# Fitting a minibinder to SigX

A methionine lies at the heart of this site, offering a flexible, nonpolar side chain on a surface edged with charges. It belongs to our target, the RNA polymerase sigma factor SigX from Blautia.

Target sequence: MKNEDFEDVYQKYHKFSVRNARKIVKDRMAAEDISQDVFFRLYEIRETLDLSCEKMLRSLIFMATVNKAKDYLKKPGNKFECSGLDELEYAEPYGKHLDPEEIIIHKEDVEFRNRVLISLREKNPMNYDILIKVAYFEIPPEAVAEEYEITRNNVNNRILRTRKWMRKELNKLRE

Starting binder, 74 residues: MSEEEKNENMARALLGTLQDFLEFILERRKEGKSDHTLEEIEDQVDDFMEELSGFIPKEEVEKYRKKFKKRVNQ

That methionine is target M63. The binder's first helix crosses it, while the second covers target F62 and pairs acidic side chains with nearby basic ones. All structures here, and all verdicts on binding, come from computation rather than measurement. Each trial mutates the parent, meaning the best binder so far.

## 1. E40→R

Binder E40 forms a salt bridge with target K26. What happens if its charge is reversed?

The variant is predicted to bind more weakly, so the parent stays. R40 hydrogen-bonds to the backbone of target K23 but sits near target K26. The binder shifts, and its R12 loses hydrogen bonds to the backbone of target E146 and E147. Repulsion from K26 is a plausible cause.

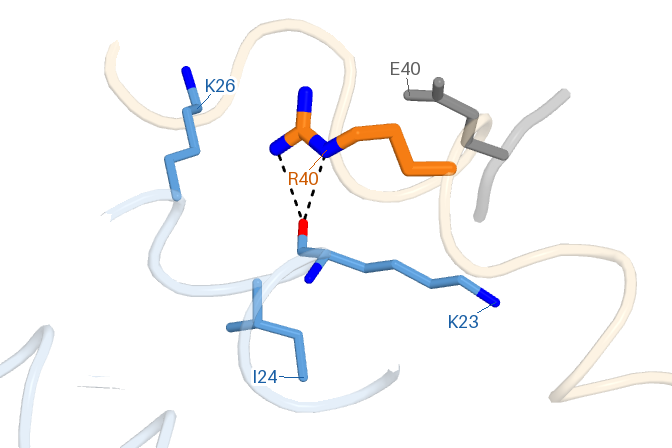
E40→R beside target K23, I24 and K26 (blue), with the old side chain gray, the new one orange, and the old binder overlaid on the new pose. Throughout, dashed lines are the polar contacts of just the one model drawn; the discussion ignores those that don't recur across predictions.

## 2. A13→R/L14→K/D20→E/G54→V

Binder A13 touches target M63 and E147, L14 touches target F62 and M63, D20 pairs with target K70, and G54's backbone hydrogen-bonds to target K55. How does changing all four turn out?

Predicted binding is far weaker, and the set is dropped. No reliable bound arrangement emerges. Two long, positive side chains may suit the surroundings of target M63 poorly, though no single mutation can be blamed.

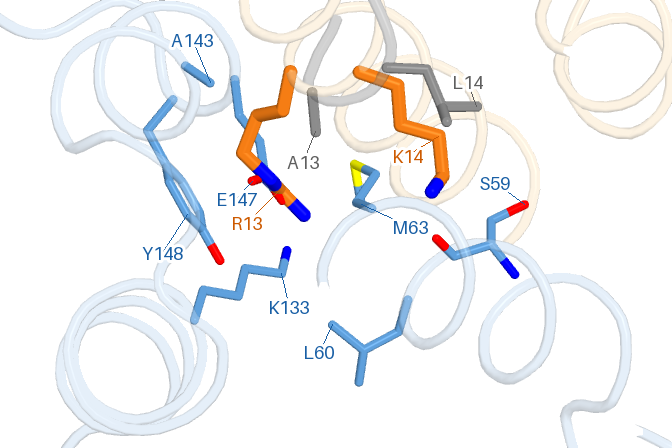
L14→K and A13→R near target S59, M63, K133 and E147, with the variant overlaid on the parent's pose.

## 3. D20→N

Binder D20 makes a salt bridge with target K70. What follows from a neutral amide of similar size?

Predicted binding is about the same, and the parent keeps D20. N20 only grazes target K70, P140 and E142, suggesting that this salt bridge contributes little.

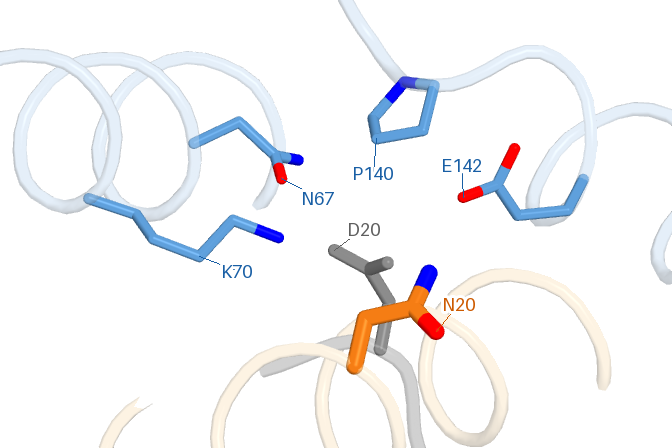
D20→N with target N67, K70, P140 and E142.

## 4. D43→Q

Binder D43, on the second helix, has no lasting contact with the target. What does a longer, uncharged side chain do here?

It leaves predicted binding essentially unchanged and is not kept. Q43 merely brushes target K23, probably too lightly to matter.

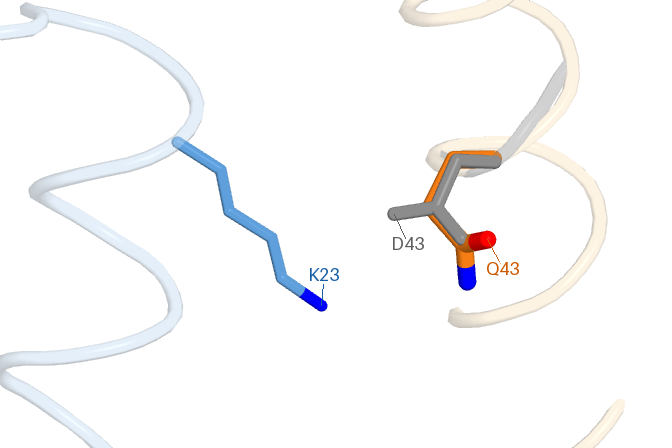
D43→Q beside target K23.

## 5. N9→D/A13→L/F24→Y/F48→D

Binder N9 rests on target E147, and A13 on target M63 and E147. Binder F24 lies against target K70, L73 and K74, and F48 against target F62 and V66. Where does this combination lead?

The variant is predicted to bind far more weakly and is discarded. Its placement is uncertain, so contacts cannot tell us why. Binder D9 might repel target E147, and D48 would bring charge to a nonpolar patch, but the mutations' effects cannot be separated here.

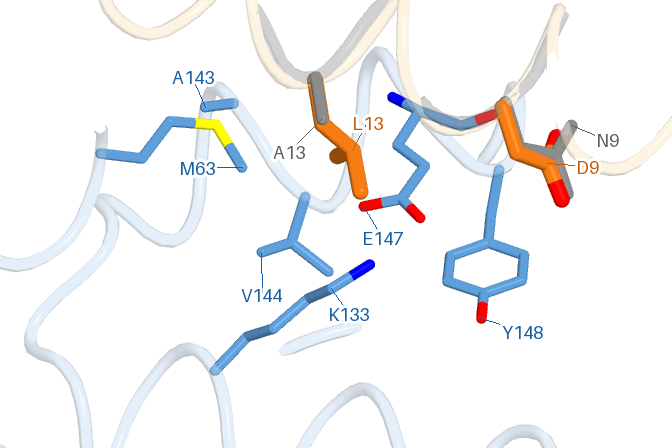
A13→L and N9→D near target M63, K133, E147 and Y148, with the variant overlaid on the parent's pose.

## 6. T17→I/F24→Q/E50→G/F55→Q

Binder T17 touches target M63, while F24 covers target K70, L73 and K74. On the second helix, E50 skims target R58, and F55 meets target K55 and S59. What do you expect from replacing them together?

Much weaker binding is predicted, with no dependable pose, and the parent stands. Losing two aromatic rings could cost packing, and glycine could loosen the helix, but both explanations are conjecture.

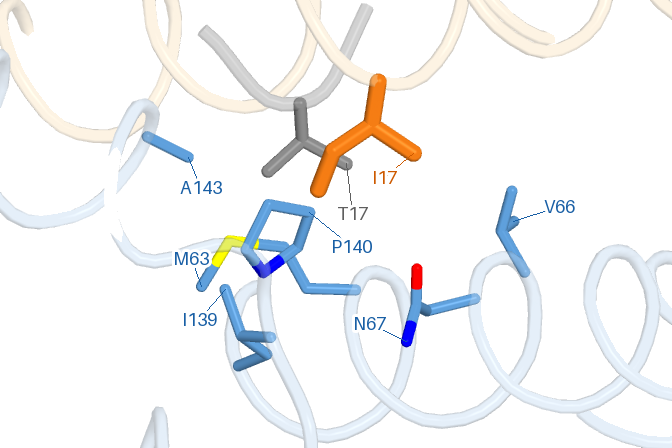
T17→I among target M63, V66, N67 and I139.

## 7. A13→L

Binder A13 touches target M63 and E147. What does leucine do on its own?

This variant is predicted to bind more tightly and becomes the parent. L13 keeps both contacts and also reaches target K133, I139, A143 and V144. It appears to fill a largely nonpolar hollow that alanine leaves partly empty. The loss in trial 5 therefore probably involves the accompanying mutations.

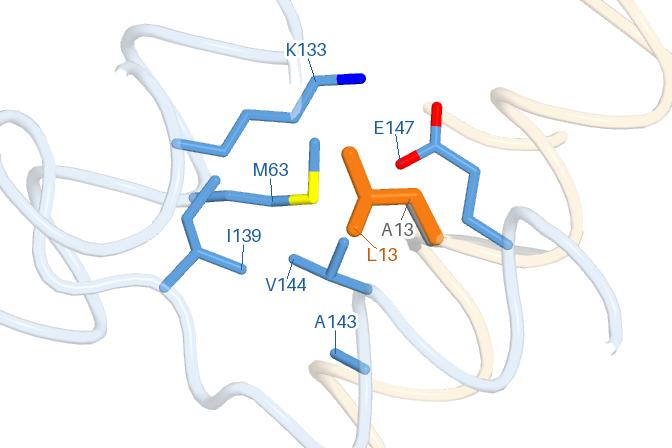
A13→L among target M63, K133, I139, A143, V144 and E147.

## 8. L13→K

Binder L13 sits among those nonpolar groups, with target K133 and E147 alongside. How does lysine compare?

With lysine, the design is predicted to bind more weakly, so leucine stays. K13 forms a salt bridge with target E147, but approaches the positive target K133 and loses touch with target A143 and V144. Binder R12 also loses its hydrogen bonds to the target backbone. One new ion pair apparently cannot repay the repulsion and lost packing.

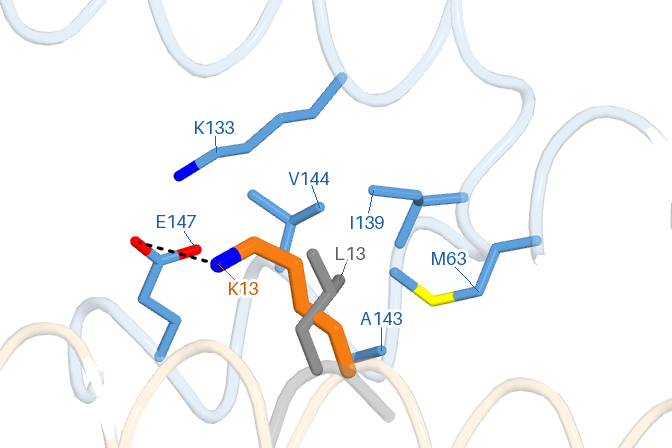
L13→K among target M63, K133, I139, A143, V144 and E147.

## 9. D47→Y

Binder D47 pairs with target K23 and leans on target F62. What comes of an aromatic ring here?

Weaker binding is predicted, and D47 remains. Y47 hydrogen-bonds to target N20 and touches target K23, but gives up the salt bridge and the F62 contact. Packing also changes along the first helix, where binder R12 lets go of target E146. A compact acid may simply seat the binder better.

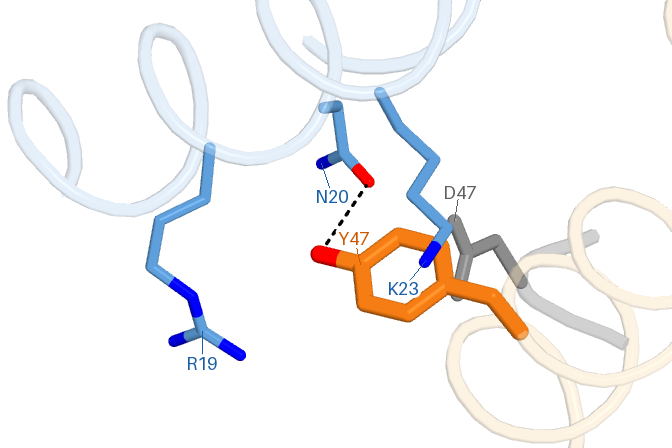
D47→Y near target R19, N20 and K23, with the old binder overlaid on the new pose.

## 10. N7→I/R12→Q/D43→M/G54→R

Binder N7 and the backbone of G54 hydrogen-bond to target K55, while D43 has no steady partner. Binder R12 bonds to the backbone of target E146 and E147 and pairs with target E149. How does this set fare?

It is predicted to bind far more weakly and is set aside. Binder I7, Q12 and M43 make no persistent contacts. R54 keeps the backbone bond but lies against the like-charged target R58. Losing R12's network is a likely contributor, though this trial does not isolate it.

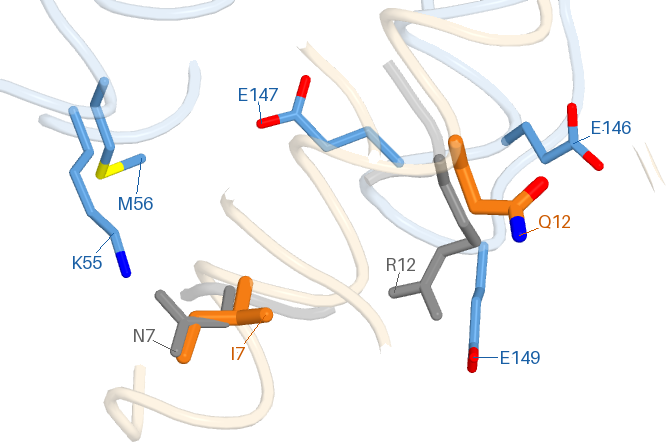
R12→Q and N7→I with target K55, M56, E146, E147 and E149.

## 11. D35→G/D47→E/F48→V/E51→Q

Binder D35, in the loop, pairs with target K26, and D47 with target K23. Binder F48 covers target F62 and V66, while E51 pairs with target R58 and contacts target S59 and F62. What is the net effect of these mutations?

Predicted binding holds roughly level, and the parent is retained. G35 keeps a backbone bond to target K26, E47 preserves its salt bridge, V48 still touches target F62, and Q51 hydrogen-bonds to target R58 and S59. Each replacement seems to do enough of the old job.

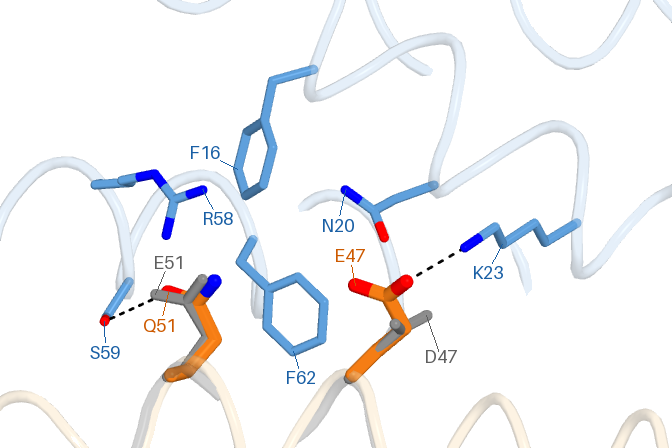
E51→Q and D47→E with target K23, R58, S59 and F62.

## 12. Q44→M

Binder Q44 rests against target I24. Does a less polar side chain change anything?

The prediction hardly moves, so Q44 stays. M44 touches target K23 as well as I24, but the added contact seems worth little.

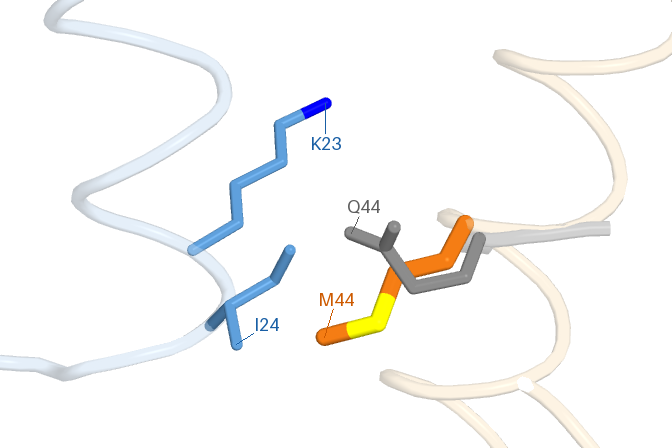
Q44→M beside target K23 and I24.

## 13. L14→Q/E40→G/D43→N/E51→V

In this parent, binder L14 touches target S59 and M63. Binder E40 and E51 form salt bridges with target K26 and R58 respectively, and binder D43 is unengaged. What happens when all four change?

The variant is predicted to bind about as well as the parent and is not adopted. Q14 still touches target M63 and hydrogen-bonds to target S59, while V51 meets target S59 and F62. G40 and N43 have no steady partners. Binder E50 takes over the pairing with target R58, perhaps compensating. Since E40 can go here, trial 1 more likely reflects the added arginine than the missing acid.

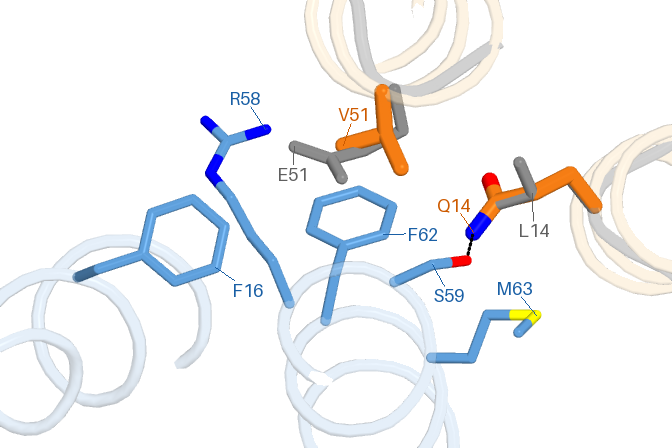
E51→V and L14→Q with target R58, S59, F62 and M63.

## 14. N9→R/T17→N/G54→L/F55→H

Binder N9 touches target E147, and T17 touches target M63. The backbone of binder G54 bonds to target K55, and F55 lies on target K55, M56 and S59. Which way does this combination go?

It is predicted to bind more tightly, and all four mutations enter the parent. R9 forms salt bridges with target D129 and E147 and hydrogen-bonds to target Y148, despite nearby target K133. N17 adds a hydrogen bond to target N67, and H55 adds one to target S59. L54 keeps the backbone bond and rests on target R58. These added contacts plausibly explain the gain, but the credit belongs to the set.

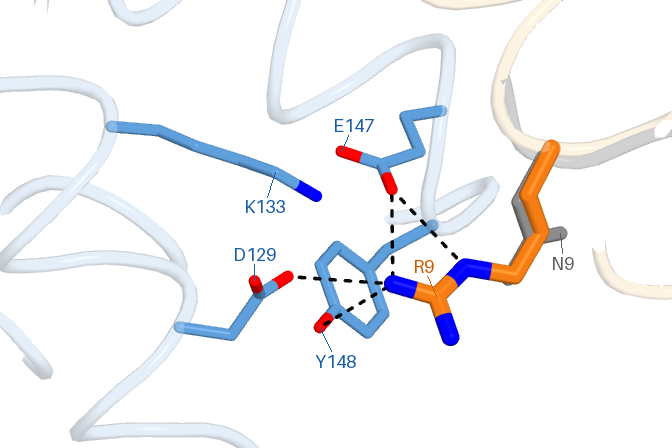
N9→R with target D129, K133, E147 and Y148.

## 15. K6→R

Binder K6 now only grazes target M56. What does arginine make of this position?

Predicted binding is much the same, and K6 stays. R6 touches target M56 just as lightly, so the exchange probably alters little at the interface.

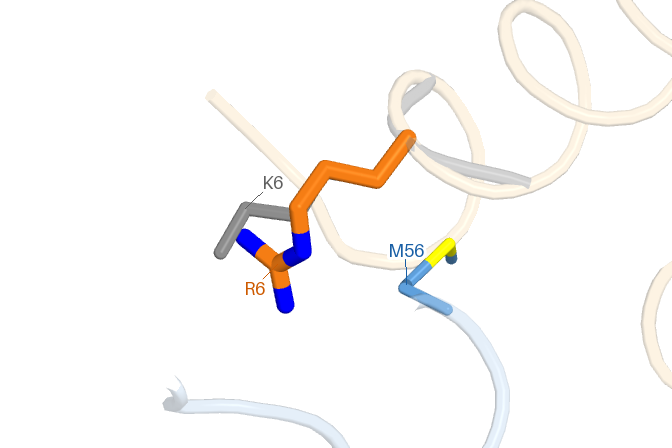
K6→R beside target M56.

## What SigX wants from a binder

The best design comes from trial 14 and carries N9→R/A13→L/T17→N/G54→L/F55→H. It is predicted to bind far more tightly than the starting binder, with a confidently modelled interface.

Final sequence: MSEEEKNERMARLLLGNLQDFLEFILERRKEGKSDHTLEEIEDQVDDFMEELSLHIPKEEVEKYRKKFKKRVNQ

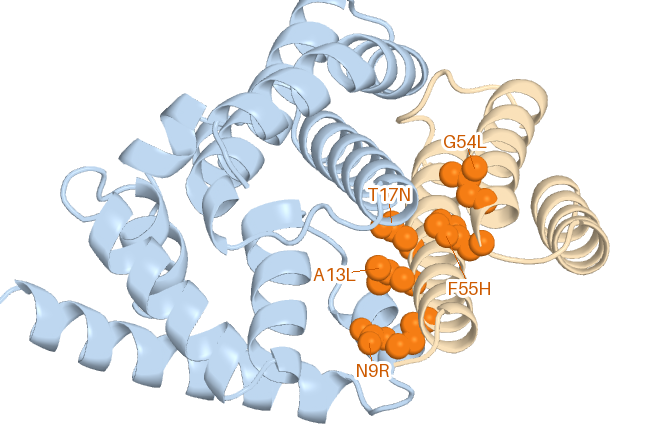
The final complex, with the target pale blue, the binder pale orange, and side chains that differ from the start as orange spheres.

The predictions favor leucine at binder position 13, in the hollow between target M63, I139, A143 and V144. This is the only gain traced to a single mutation. They also favor keeping binder R12 on the backbone of target E146 and E147, since several variants with weaker predicted binding loosen that hold. Binder R9, N17, L54 and H55 are favored as a group.

On the second helix, the predictions favor an acid at position 47, facing target K23, and are consistent with nonpolar packing at 48, over target F62. Binder positions 20, 43 and 44 tolerate the single replacements tried, so not every salt bridge or added contact matters.

What should you avoid? The predictions argue against positive charge at binder positions 13 and 40, near target K133 and K26, and against tyrosine at 47. More tentatively, they discourage charge at binder positions 14 and 48, which face the nonpolar middle of the site.